# Shaping a nanobody against RNA polymerase II subunit RPB4

The target is RPB4, a subunit of DNA-directed RNA polymerase II, here from an ecdysozoan. The site is a mostly helical surface flanked by loops, mixing hydrophobic side chains with charged and polar ones. All structures and outcomes here come from computation, and none has been measured.

Target sequence: MVLEFENAETLLISEVHMLLEHRKDQNESAEDEQEFSDVFMKTLTYTDRFRKFKNKETISAVRNLLMQTKKLHKFELAAIANLCPETTEEAKSLIPSLEGRFEDEELQAILDDIQTKRSIQY

Starting nanobody: QVQLVESGGGLVQPRGSLRLSCAASGFSLNLYLMSWYRQAPGKEREMVSTIIPALGLTNYSDSVKGRFTISRDNAKNTVYLHMNSLKPEDTAVYYCNAFSLTDDPWGQGTQVTVSS

The predicted pose of the binder on its target:
């Protein structure tokens, strides 16, 4: 049961926000004008507030970087991308399943690359 | 290969009902925004309904609100459009679209004709 959840496909907060923005753009392209529901707007605001990546190119680059790591379960990929820990100690504290599966230098290099991508996205 | 195949279109009488299916292959619905569009002869394609399956978040155009329901079956990787109280104005080719970071595929369309 737990292993099944470890392999589930998971959206990043930044990806959810991008999908919601695209949904809004569909209305602007359509002849129908309609107000979005409270749930939609609250979700858009929440994901905007907590997203760590602002543009599609950065989101893709981060997902590709983490996917290439191969040792990450999909939920670990999402947790790292959503939380953006700065150190291996922080990462393992937030995501205990990483313990014992990575060399500290290997994991730190991944975390540093994500921070670089964050800093240059604007 | 990412593909979408619509089915379930046909001829139906006014006030009748129909269920369209959009079967997805090559990707998980949970990563996408799924949309139904329609295009009547001589008109531009218009959005009908959307769902973000991971959130269960649905939307409808004003023209179909209260009559159409979008749903999904994750086990079959399929999205449905349940159309009730059909009107002649609903006559169109209905298209399924999936949107993500990486792609924006469309299905081939399925014809719905509402006439007495």
């Amino acid at each position: 049961m737990v292993l099944e959840f470890e392999n589930a496909e998971t959206l990043l907060i930044s990806e959810v926000h991008m999908l919601l923005e695209h949904r809004k753009d569909q209305n602007e392209s359509a002849e129908d004008e309609q107000e979005f529901s409270d749930v939609f707007m609250k979700t858009l605001t929440y994901t905007d507030r907590f997203r760590k990546f602002k543009n599609k190119e950065t989101i893709s680059a981060v997902r590709n970087l983490l996917m290439q790591t191969k040792k990450l379960h999909k939920f670990e990929l999402a947790a790292i991308a959503n939380l953006c820990p700065e150190t291996t100690e922080e990462a393992k504290s937030l995501i205990p399943s990483l313990e014992g599966r990575f060399e500290d230098e290997e994991l730190q290099a991944i975390l540093d690359d994500i921070q670089t991508k964050r800093s240059i996205q604007y | 290969q990412v593909q979408l195949v619509e089915s379930g279109g046909g001829l139906v009488q006014p006030r009748g009902s129909l269920r369209l299916s959009c079967a997805a292959s090559g990707f998980s619905l949970n990563l996408y925004l799924m949309s139904w569009y329609r295009q009547a002869p001589g008109k531009e394609r218009e959005m009908v309904s959307t769902i973000i399956p991971a959130l269960g978040l649905t939307n409808y155009s004003d023209s179909v609100k209260g009559r159409f329901t979008i749903s999904r079956d994750n086990a079959k990787n399929t999205v449905y459009l349940h159309m009730n109280s059909l009107k002649p104005e609903d006559t169109a080719v209905y298209y399924c679209n999936a949107f993500s970071l990486t792609d924006d595929p469309w299905g081939q369309g399925t014809q719905v004709t509402v006439s007495s």

Residues are numbered sequentially along each chain, without an antibody numbering scheme. Each mutant is made from the incumbent, the best design so far, and compared with it.

## CDR3 and the target helices

The first mutant, F99L in CDR3, ranks far worse. The binder's F99 rests against target L19 and H22, whereas with leucine the model finds no reliable binding arrangement. Leucine is also hydrophobic, so the size or flat face of the ring probably matters.

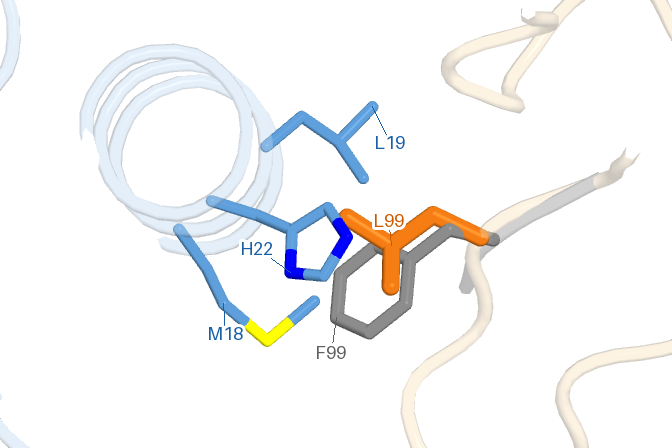
F99L near target M18, L19 and H22, overlaid on the earlier pose, with the old side chain gray, the new one orange and target residues blue. In every panel, a dashed line is a polar contact in that particular model; the text counts only contacts that most of the models share.

A54F+L101D is predicted to be severely damaging. In CDR2, A54 touches target L11; in CDR3, L101 nestles among target E15, M18, K56, I59 and S60. The mutant cannot be placed with confidence. Phenylalanine may crowd its neighbor, and aspartate would bring negative charge near target E15, but the two effects cannot be separated.

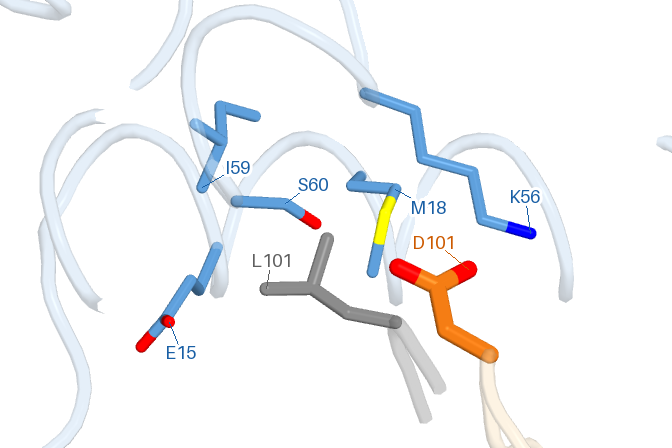
L101D overlaid on the earlier pose, with target E15, M18, K56, I59 and S60.

F99Q also ranks far worse. The ring's contacts with target L19 and H22 again give way to an uncertain pose. A flexible, polar amide seems no more able than leucine to replace an aromatic surface.

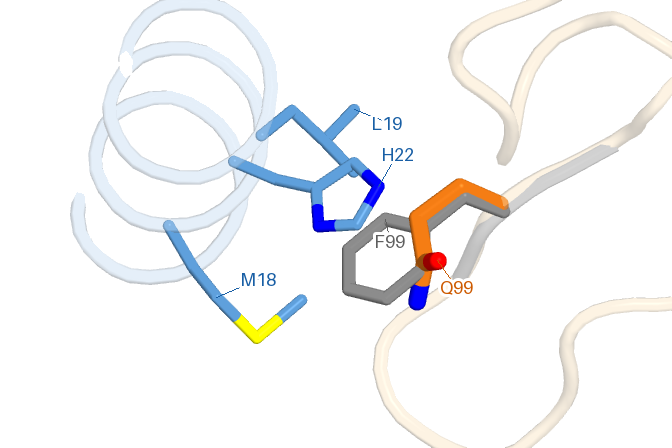
F99Q overlaid on the earlier pose, beside target M18, L19 and H22.

## CDR1 and its CDR3 neighbors

With Y32G in CDR1, the modelled interface improves. Tyrosine and glycine both only graze target L19, but their neighbors rearrange. The binder's L31 leaves target E9 and L11 for R63, its N30 meets target E9, and its L33 trades target L19 for H22. Removing the bulky ring may let the loop settle differently. This mutant becomes the incumbent.

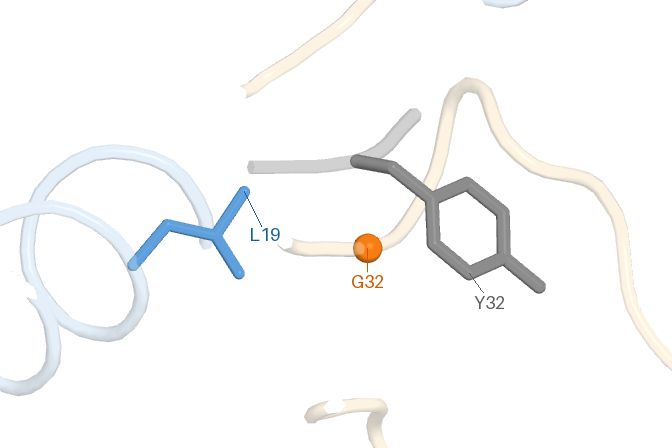
Y32G beside target L19.

G32E+F99L ranks far worse. The binder's G32 lies at the fringe of target L19, while its F99 covers target M18, L19 and H22; the double mutant has no dependable pose. Since F99L was already damaging alone, this says little about glutamate.

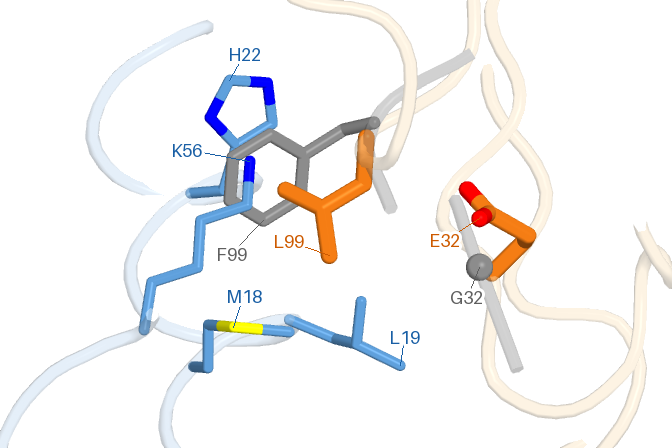
G32E+F99L overlaid on the earlier pose, with target M18, L19, H22 and K56.

## The surface around target R23

N59W+S100I is predicted to be advantageous. In CDR2, N59 hydrogen-bonds to target R23 and Q34. Tryptophan gives up those bonds but lies against target R23, F36 and F40, plausibly a good match for its broad ring. In CDR3, a backbone hydrogen bond from S100 to target K56 fades to a light touch with isoleucine.

Elsewhere, the binder's T50 gains a hydrogen bond to target Q26 and its L33 regains target L19, while its D104 loses a salt bridge to target K56. Neither mutation can be credited alone, and both enter the incumbent.

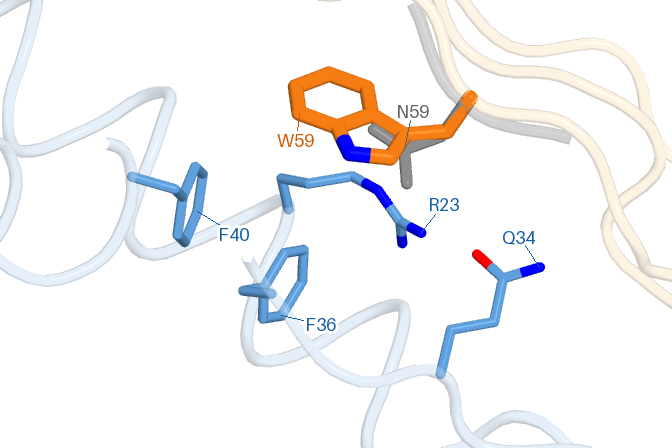
N59W with target R23, Q34, F36 and F40.

The modelled interface deteriorates sharply with L33R. This CDR1 leucine sits against target L19, H22 and R23, whereas arginine lies against only target Q26. A positive charge probably suits neither the hydrophobic L19 nor the similarly charged R23.

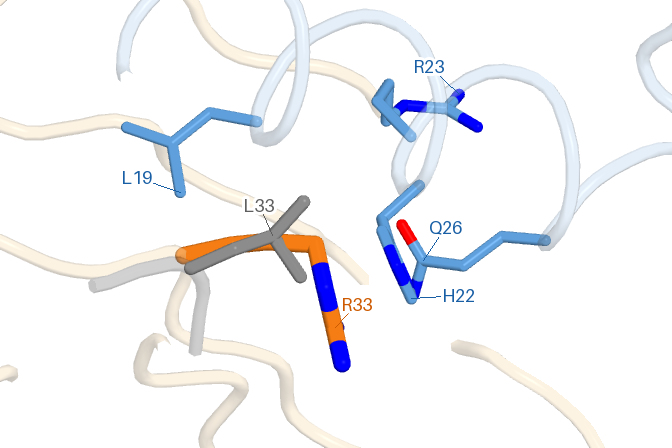
L33R with target L19, H22, R23 and Q26.

## The tip of CDR3

T102I leaves the ranking essentially unchanged. Threonine brushes target K56 and S60, and isoleucine brushes only S60. The added hydrophobic surface seems to find little to cover, and the incumbent stays.

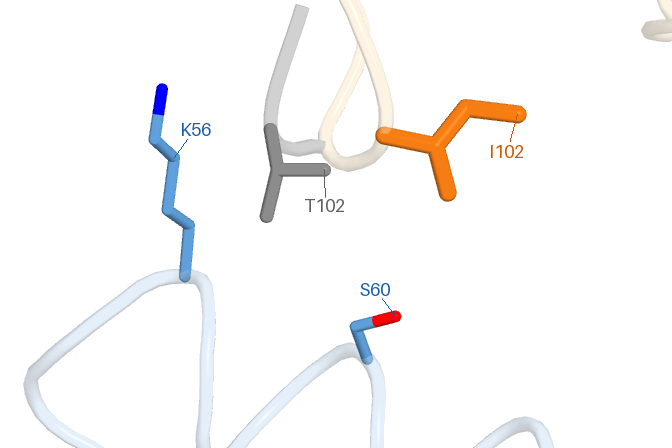
T102I near target K56 and S60.

Next door, L101Y ranks better. Leucine contacts target E15, M18, I59 and S60; tyrosine keeps S60 and reaches R63 instead of the others. An aromatic ring can lie favorably along an arginine, which may explain the gain even though the binder's W59 loses target F36. Y101 is carried forward.

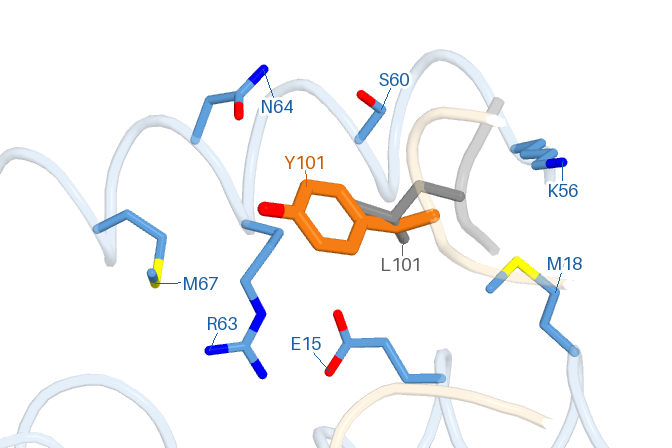
L101Y among target E15, M18, K56, S60, R63, N64 and M67.

T102S is predicted to be tolerated, with no clear gain. Threonine now skims target K56, S60 and N64, and serine skims the first two. The missing methyl group appears to contribute little, and T102 is retained.

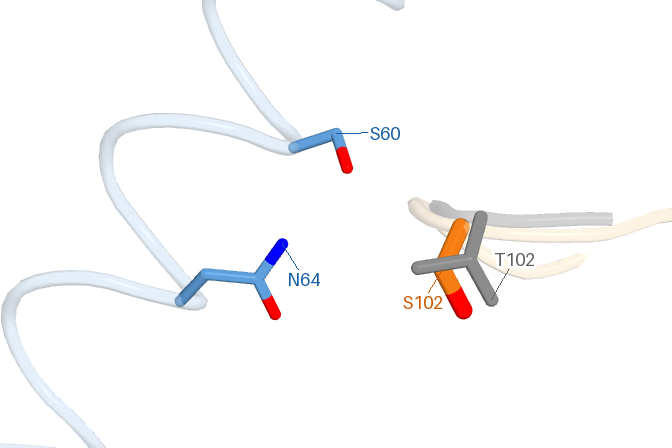
T102S near target S60 and N64.

## The CDR loops around target L19

L31N in CDR1 ranks worse. Leucine leans on target R63, while asparagine loses that contact and only grazes target L19. The binder's Y101 gains a hydrogen bond to target E15, but its I100 loses a backbone bond to target K56, which had re-formed in the incumbent. The small amide probably cannot supply leucine's packing.

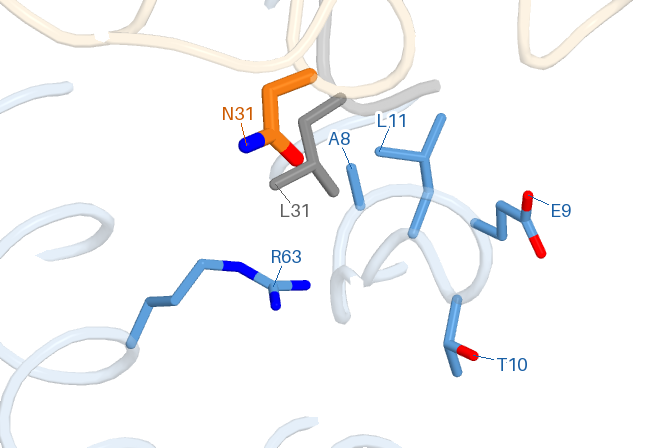
L31N with target A8, E9, T10, L11 and R63.

F99L, made in the present incumbent, again ranks far worse. This time there is a pose to inspect: phenylalanine spans target M18, L19, H22 and K56, whereas leucine meets target L19, H22 and R23. The ring seems to bridge two stretches of helix in a way leucine cannot.

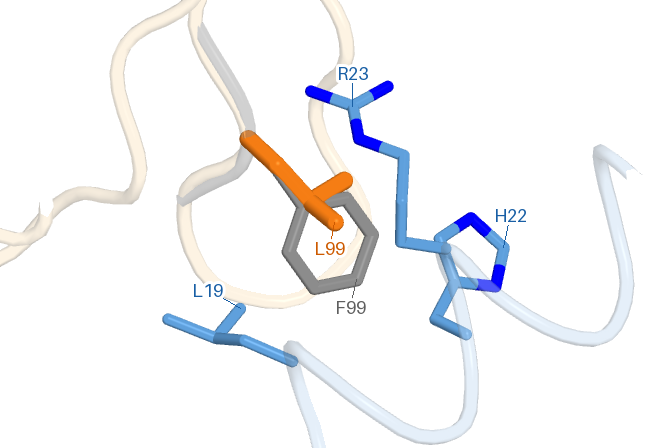
F99L with target L19, H22 and R23, the old binder overlaid on the new pose.

G32S+T50I is predicted to be very damaging. Serine, like glycine, scarcely reaches target L19. In CDR2, isoleucine keeps threonine's contact with target R23 but has no hydroxyl to bond with target Q26. The pose shifts, the binder's Y37 also loses its bond to target Q26, and its W59 leaves target F40. Disrupted hydrogen bonding is a plausible cause, though serine may also restrict CDR1.

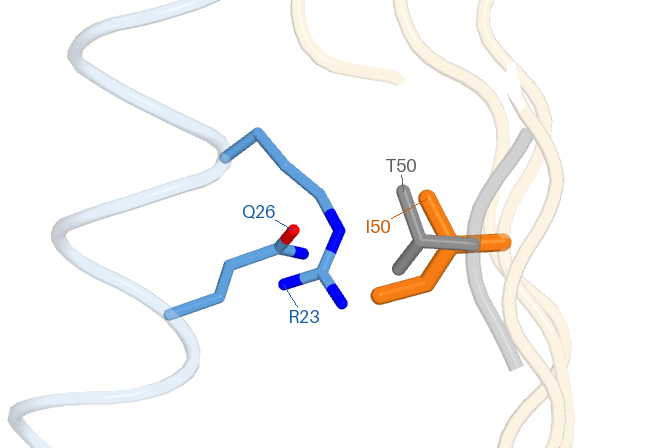
T50I beside target R23 and Q26.

With L31P+L55R, the modelled interface deteriorates badly. Proline gives up the contact with target R63 and only skirts target L11 and L19. In CDR2, L55 lightly touches target V16 and L20, and arginine lightly touches target L11 instead. A stiffened CDR1 or a charge near hydrophobic residues could each be responsible.

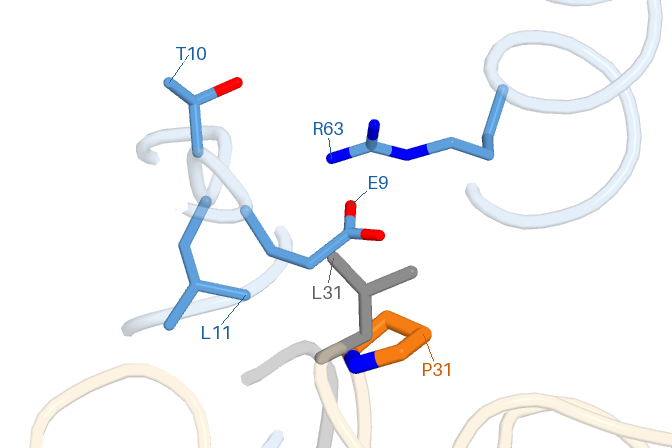
L31P with target E9, T10, L11 and R63.

## CDR1 and the loop at target E9

N30L ranks about the same as the incumbent. Asparagine has only glancing contact with target E9 and L11, while leucine sits more firmly against E9. Hydrophobic contact with a charged loop residue may be worth little, and the mutation is not kept.

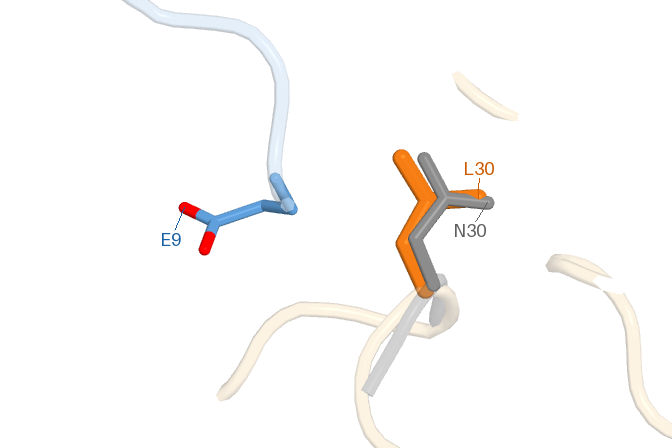
N30L beside target E9.

L31I is predicted to be damaging. Like asparagine and proline, isoleucine loses target R63, and it makes only faint contact with target L11 and L19. The binder's I100 also loses its backbone bond to target K56. Because isoleucine is as hydrophobic as leucine but branches closer to the backbone, shape probably matters here.

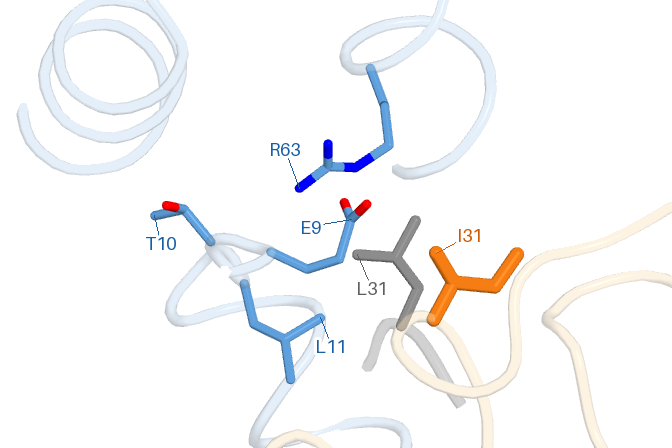
L31I with target E9, T10, L11 and R63.

## The CDR3 rim and the Q26 patch

T102L makes no appreciable difference to the ranking. Leucine brushes target S60 and N64, dropping threonine's slight contact with target K56, and the binder's Y101 gains a backbone hydrogen bond to target S60. This position appears too peripheral for the side chain to matter much, so threonine stays.

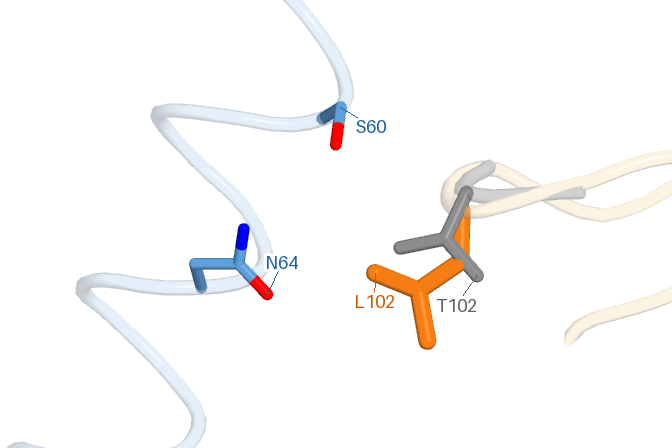
T102L near target S60 and N64.

S35G+I52M ranks worse. In CDR2, methionine extends isoleucine's contact with target L19 to V16 and L20. In CDR1, however, glycine removes serine's hydrogen bond to target Q26. The binder's T50 loses its bond to that glutamine too, and its L33 leaves target L19. These losses may outweigh the extra packing, although neither mutation is tested alone.

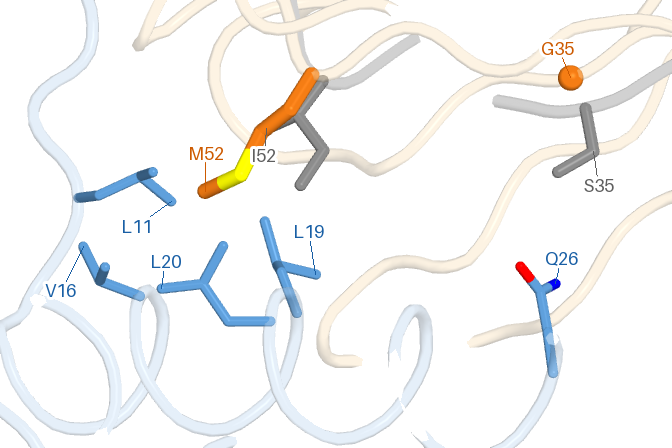
S35G+I52M with target L11, V16, L19, L20 and Q26.

L33M is predicted to be tolerated but does not displace the incumbent. Methionine keeps leucine's contacts with target H22 and R23 and loses L19, while the binder's M47 gains target Q26 and its W59 gains target F36. Unlike arginine, another uncharged, hydrophobic side chain seems to fit.

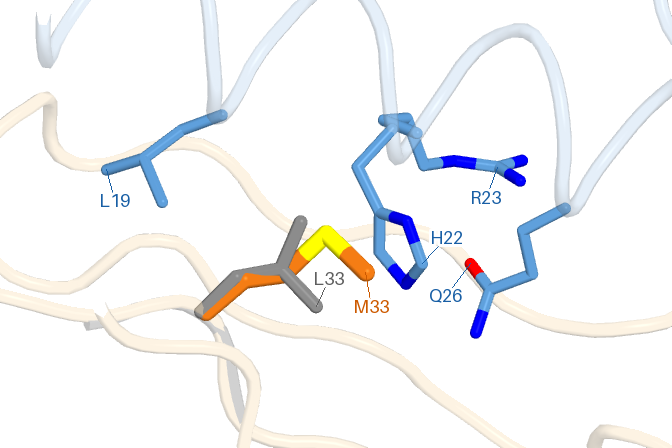
L33M with target L19, H22, R23 and Q26.

## What RPB4 wants from a binder

The best design carries Y32G+N59W+S100I+L101Y. It ranks far better than the starting nanobody, and its interface is predicted with confidence.

Final nanobody: QVQLVESGGGLVQPRGSLRLSCAASGFSLNLGLMSWYRQAPGKEREMVSTIIPALGLTWYSDSVKGRFTISRDNAKNTVYLHMNSLKPEDTAVYYCNAFIYTDDPWGQGTQVTVSS

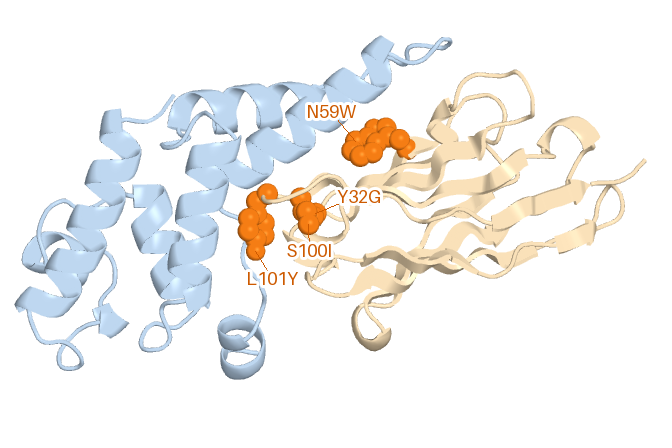
The final complex, with the target pale blue, the binder pale orange and side chains that differ from the start shown as orange spheres.

The predictions favor a hydrophobic center over target M18, L19 and H22, with phenylalanine at binder position 99 and leucine or methionine at 33. Around it, they favor leucine at binder position 31 and tyrosine at 101, both against target R63, and glycine over tyrosine at 32. The binder's W59 covers target R23 and F40, though its benefit is seen only together with I100.

The favored design also keeps its polar contacts. The binder's S35, Y37 and T50 hydrogen-bond to target Q26, while its I100 backbone and D104 side chain engage target K56. Binder positions 30 and 102 accept the substitutions tried, without predicted gain.

The predictions argue against replacing the binder's F99 with leucine or glutamine, putting arginine at 33, or exchanging L31 even for isoleucine. With less certainty, since the evidence comes from double mutants, they also discourage aspartate at binder position 101 and removing the hydroxyl groups that bond to target Q26.